The target is an RNA polymerase sigma-70 ECF-like HTH domain-containing protein from Alteromonadales.

Target sequence: MQTPLEKLIHGWQSGCTKSADELKSRIYYHLKQICHVHLQSYRDDIDSTYVIQHLPHTGSLLHQSLIELIPPQKTLAHETQFNAYLSVFIRNVLRDEIRKFQSKKRIPNDVDAAQEDSQLKHQENFLALDSALNHLEKNHPQKAQIFSMHYFLGIDSKALAEQFKVSLATIYRELDAAKAFLRVHIEQ

Starting minibinder: SRERLKKIVKDRKKSLKENVKKFKRLNKEKEEKPSEEVDKKIRRTQFNILLDMALIQIFGGLA

Structure prediction before any mutation:
């Protein structure tokens, strides 16, 4: 029987090292499961089993970033509040890594041009998404929260309905509205 | 447009395949010859895999 998540969150915020380590382990496992589900759609094209087995190993970005998961001063009493915090944390990790890469001046050469162009494009795609999400957060904070928890933490619509105490239909409407907003703002 | 979003997803799926191949090669290299340089390459490739996966999922949902 696993320790309730809320108890681990409380321990983490109170400075209990044992609770913090267990919480980070559960986050790591959860993110690993998201990668597993996503990679299964490509089973014929890539070795998803190998990626899953090796992605969370030593030196991984996720492990190193989770060392930096510092409790906020505001109490995160419930799973929904923690998941909202975590979804923002994950987004910030991705953005900060892109910024570190962009701060290095690079001079393209003929051999690396295609590889560098592909790398620049996925960075541009993420930064456009991040900018659009900032706008969504400002105008519709609950929609942004539901969207980010769904897409960055892989929390399905049924679990979101339970966490937000709304109908499944309400979650679908919120996600659809968020998607429509983001489509417009990404293309700007 | 939705077609532009679909093209982004297709490009990211191709990139994901390439990054997974690189990830496997680098981990094999680390097992044979551990080094700080190999570890840096592994970490960068892990980041690229995670970013591609996030973009495929999100932009796929938008398309």

All structures and outcomes here are computed rather than measured, with each change judged from a model's prediction of the interface.

The first trial changes the binder's lysine 24 to arginine and leucine 55 to valine. Lys24, in helix 1, forms a salt bridge with target Asp47 and rests on Tyr50, while Leu55, in helix 2, sits against target His122, Asn125 and Phe126. Should both substitutions be made, recognition of the target is predicted to deteriorate, so the starting design remains the baseline. Arginine keeps the lysine's partners, but valine only grazes target His122 and Phe126, making its shorter reach the likelier cause.

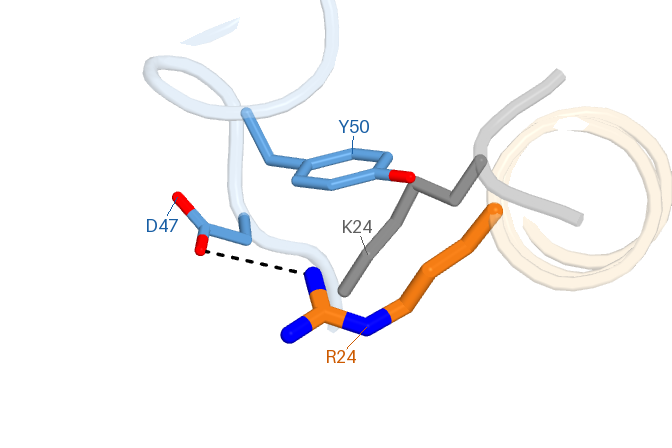
Lysine 24 to arginine beside target Asp47 and Tyr50, with the old side chain gray, the new one orange and target residues blue. Each close-up shows one of several predicted models, with close polar atoms joined by dashes; the text goes by what most predictions agree on, which may be fewer bonds.

Next come arginine 2 to valine and valine 20 to alanine, in helix 1. Arg2 lies near the like charge of target Arg183, and Val20 touches target Ile46 and Val51. If these changes are made, predicted binding is comparable, and the baseline stays. Val2 has no stable partner, and Ala20 reaches only target Ile46. Relieved repulsion may offset lost packing, or neither may matter much.

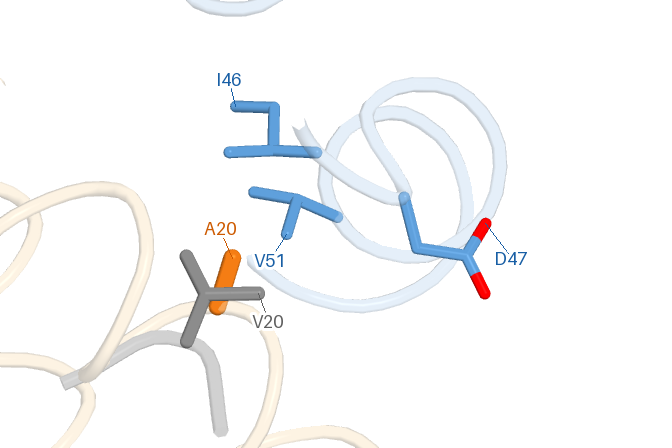
Valine 20 to alanine near target Ile46, Asp47 and Val51.

Trial 3 takes phenylalanine 23 to leucine, replacing a ring that lies against target Tyr50 and His54. When leucine is introduced, the modelled complex is about as tight, and the substitution is dropped. Leucine keeps only the Tyr50 contact, while binder Asn27 gains a hydrogen bond to that tyrosine. The ring appears dispensable.

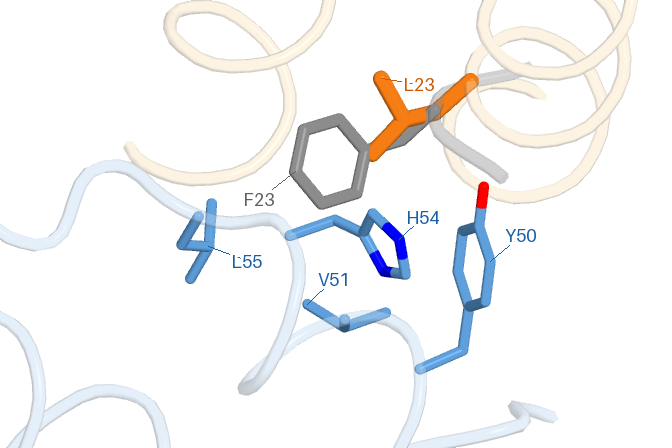
Phenylalanine 23 to leucine near target Tyr50 and His54.

Trial 4 is arginine 43 to tyrosine, in helix 2, where the arginine just brushes target Gly59. According to the structural model, this increases binding, and it becomes the baseline. The tyrosine settles against target Leu61 and Glu97 and hydrogen bonds to the glutamate. A ring tipped with a hydroxyl probably suits this partly greasy, partly polar patch.

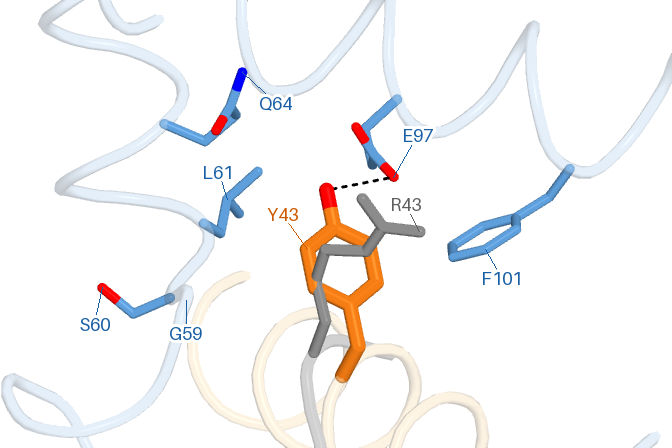
Arginine 43 to tyrosine near target Gly59, Leu61 and Glu97.

Further along helix 2, trial 5 pairs alanine 54 to leucine with phenylalanine 59 to tyrosine. Ala54 hardly reaches target Leu94, and Phe59 contacts target Asn125, Leu129 and Ile186. Were the binder to take on both, the expected result would be improved binding, so both join the baseline. Leu54 extends to target Phe126 and Phe152, and Tyr59 hydrogen bonds to the backbone of target Asn125. Either fuller hydrophobic packing or the new bond could be responsible.

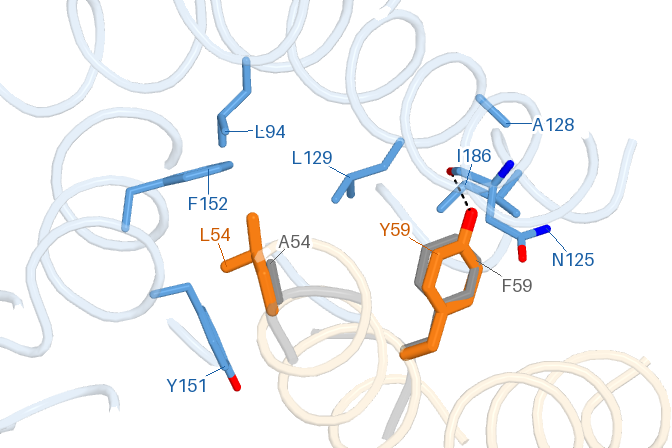
Phenylalanine 59 to tyrosine and alanine 54 to leucine near target Asn125, Leu129, Phe152 and Ile186.

Trial 6 makes arginine 44 to lysine and leucine 50 to phenylalanine. These helix 2 residues skim target Phe101 and Cys35, respectively. Should both be changed, predicted recognition continues essentially unaltered, and neither is kept. Lys44 meets target Phe101 and forms a salt bridge with Glu116, while Phe50 reaches target Cys35, Leu61 and Leu94. The contacts don't explain why this brings no gain.

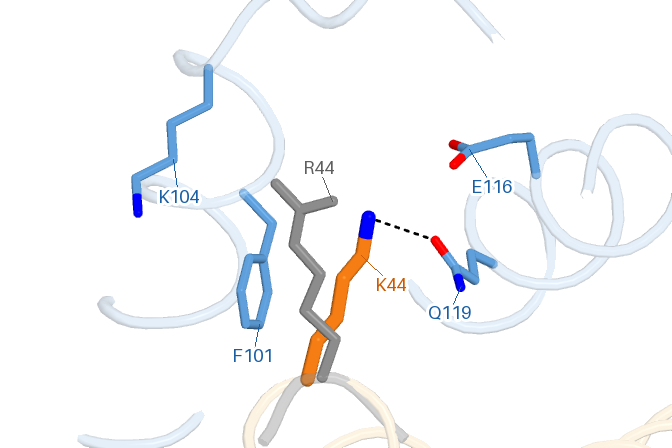
Arginine 44 to lysine near target Phe101 and Glu116.

Trial 7 combines leucine 5 to valine with leucine 51 to phenylalanine. Leu5, early in helix 1, leans on target Arg183, and Leu51, in helix 2, nestles among target Ile98, His122 and Phe126. If both are made, modelled binding is poorer, and the baseline holds. Val5 loses steady contact. Phe51 trades target Phe126 for Leu94 and Glu97, and binder Phe47 comes away from target Ile98 and Phe101. The ring may crowd its neighbor, though the shortened residue 5 could be equally to blame.

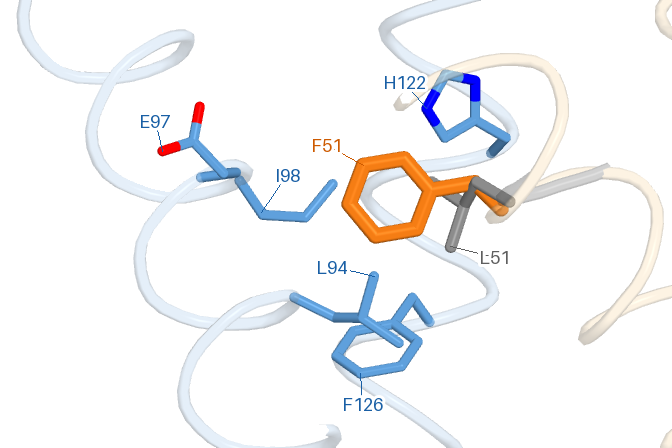
Leucine 51 to phenylalanine among target Leu94, Glu97, Ile98, His122 and Phe126.

Trial 8 tests leucine 51 to valine alone, at that same site between target Ile98, His122 and Phe126. When valine is introduced, the predicted complex is much the same, so leucine stays. Valine keeps the same partners, suggesting that a smaller aliphatic side chain is enough here.

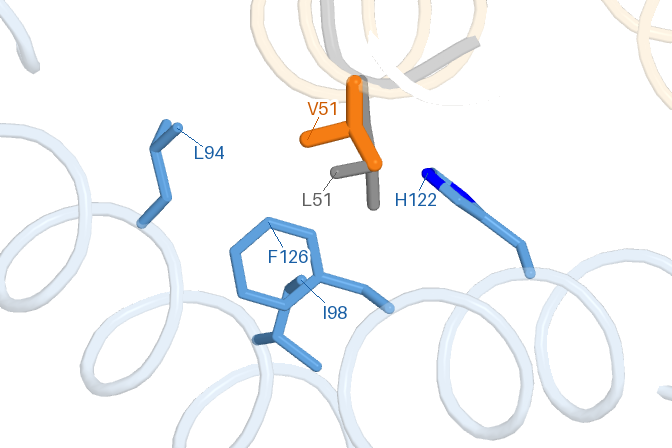
Leucine 51 to valine among target Ile98, His122 and Phe126.

Trial 9 brings serine 1 to tyrosine and aspartate 52 to glutamate. Ser1, at the binder's tip, has only a glancing contact with target Glu187, and Asp52, in helix 2, hydrogen bonds to target His122. According to the model, the pair leaves binding largely unaffected, and it is set aside. Tyr1 rests on Glu187, and Glu52 retains the hydrogen bond with some added packing. Either acid seems able to serve the histidine.

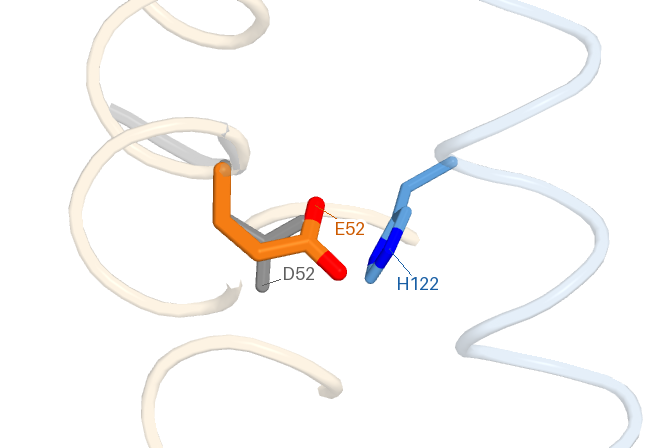
Aspartate 52 to glutamate beside target His122.

Trial 10 is lysine 13 to arginine, in helix 1, where the lysine lies along target Tyr42. Were the binder to take this on, no real change in binding would be expected, so the baseline stands. Arginine preserves the packing and adds a hydrogen bond to Tyr42, which may be worth little more than the bonds to water it replaces.

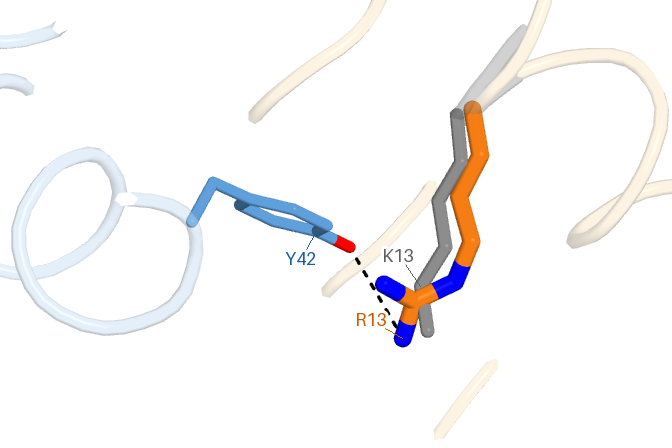
Lysine 13 to arginine beside target Tyr42.

Also in helix 1, trial 11 makes leucine 5 to phenylalanine and serine 15 to aspartate. Leu5 contacts target Arg183, and Ser15 hydrogen bonds to target Ser118. Should both be made, recognition is predicted to improve, and this becomes the baseline. Phe5 spans target Arg183 and Ile186, while Asp15 maintains the bond to Ser118. A benefit from bulk at position 5 would fit the earlier valine result, but neither trial isolates it, and the aspartate may contribute.

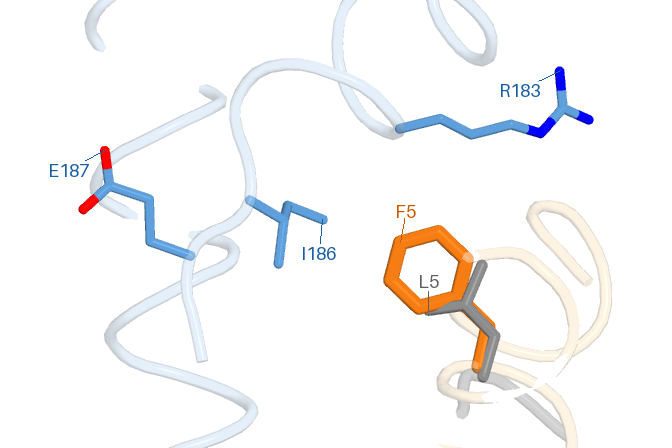
Leucine 5 to phenylalanine near target Arg183 and Ile186.

Trial 12 pairs arginine 12 to tyrosine with glutamine 46 to threonine. Arg12, in helix 1, lies on target His122 and hydrogen bonds to Asn125. Gln46, in helix 2, touches target His57 and Thr58. If both are made, computed binding is poorer, and they are discarded. Tyr12 keeps the arginine's partners, but Thr46 reaches only Thr58, and binder Ile8 and Asn48 lose packing against target Asn125 and His122, respectively. The ring may disturb its neighbors, or threonine may be too short.

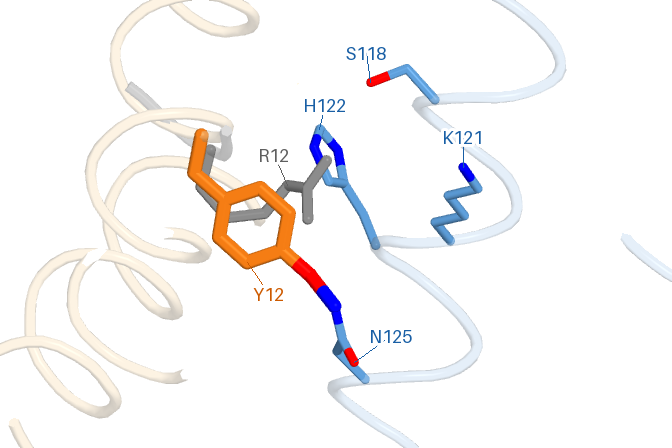
Arginine 12 to tyrosine near target His122 and Asn125.

Trial 13 makes lysine 22 to arginine and leucine 55 to histidine. Lys22, in helix 1, has a salt bridge with target Asp112, and Leu55 occupies its site on target His122, Asn125 and Phe126. When both are introduced, the modelled complex is weaker, so the baseline is retained. Arg22 exchanges the salt bridge for a hydrogen bond to target Gln115. His55 bonds to the backbone of target His122 and Phe126 but no longer rests on Asn125. Together with the valine trial, this suggests that leucine fits best at 55, although the lost salt bridge could also matter.

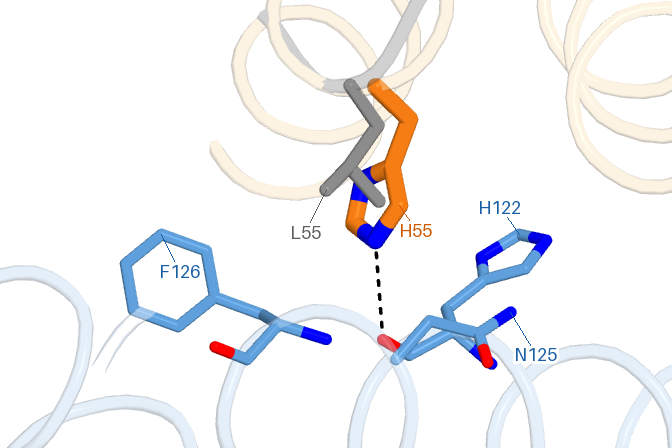
Leucine 55 to histidine near target His122, Asn125 and Phe126.

Trial 14 takes leucine 51 to lysine, again between target Ile98, His122 and Phe126. According to the structural model, this decreases binding, and leucine stays. Lysine gives up target Phe126 for Leu94, and binder Phe47 loses target Ile98 and Phe101, just as it did alongside Phe51. Since valine is tolerated, the site probably wants a compact nonpolar group, and burying a charge would add to the cost.

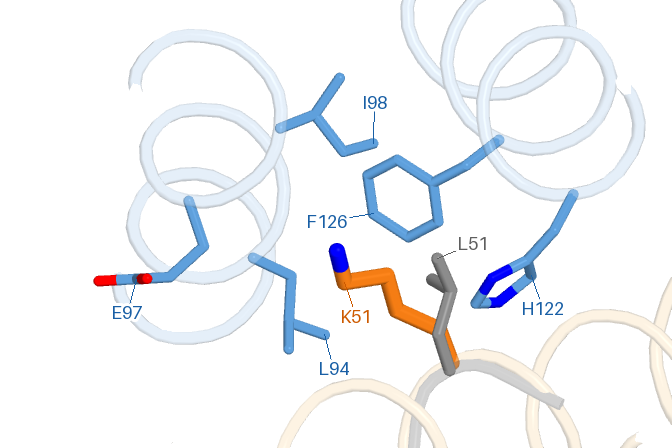
Leucine 51 to lysine among target Leu94, Ile98, His122 and Phe126.

Trial 15 combines isoleucine 58 to asparagine with tyrosine 59 to glycine, late in helix 2. Ile58 sits among target Leu129, Phe147, Tyr151 and Phe152. Tyr59 covers target Asn125, Leu129 and Ile186 and bonds to the Asn125 backbone. Were the binder to take on both, the predicted result would be a large loss of binding, so neither is kept. Asn58 puts a polar amide in a hydrophobic pocket and loses Phe152, while Gly59 has no lasting contact and may loosen the helix. Both plausibly hurt, in unknown proportions.

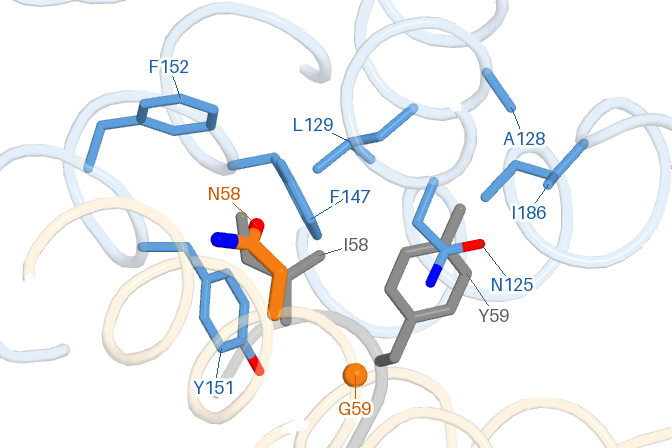
Isoleucine 58 to asparagine and tyrosine 59 to glycine near target Asn125, Leu129, Phe147, Tyr151, Phe152 and Ile186.

Trial 16 is glutamine 46 to glutamate with methionine 53 to isoleucine, in helix 2. Gln46 touches target His57 and Thr58, and Met53 lies against target Cys35, His38 and Leu39. Should both be made, recognition is expected to continue about unaltered, and the baseline stays. Glu46 shifts to target Leu55 and Ser60, while Ile53 keeps the methionine's partners. Both sites appear to accept a replacement of similar size.

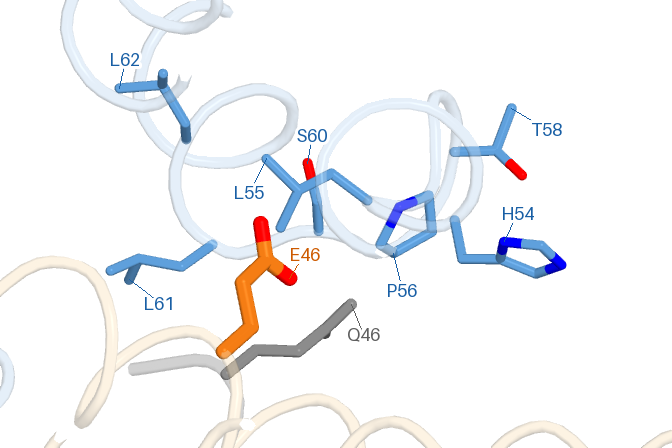
Glutamine 46 to glutamate near target Leu55, Thr58 and Ser60.

The best design overall is the baseline from trial 11, carrying Phe5, Asp15, Tyr43, Leu54 and Tyr59. Its predicted binding is far better than that of the start, and its interface is modelled with confidence.

Final design: SRERFKKIVKDRKKDLKENVKKFKRLNKEKEEKPSEEVDKKIYRTQFNILLDMLLIQIYGGLA

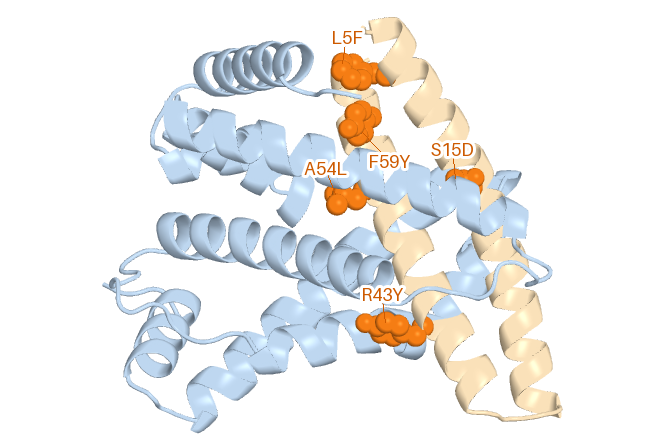
The whole final complex, with the target pale blue, the binder pale orange and side chains that differ from the start as orange spheres.

The predictions favor a binder whose second helix carries the interface on hydrophobic side chains. They support tyrosine at 43 against target Leu61 and Glu97, and leucine or valine at 51 against target Ile98, His122 and Phe126, with binder Phe47 undisturbed nearby. On the evidence of paired substitutions, they also favor leucine at 54 and 55 around target Phe126, isoleucine at 58 in the pocket of target Leu129, Phe147, Tyr151 and Phe152, and tyrosine at 59 over target Asn125 and Ile186. In helix 1, the best design has phenylalanine at 5 by target Arg183, with Arg12, Asp15, Lys22 and Lys24 supplying polar contacts.

Positions 13, 23, 46, 52 and 53 tolerate the conservative replacements tried, without predicted gain. The models argue against lysine at 51, and most strongly against stripping the hydrophobic side chains from 58 and 59 together. Less certainly, they disfavor a ring at 51, a smaller residue at 5, and a shorter or more polar one at 55.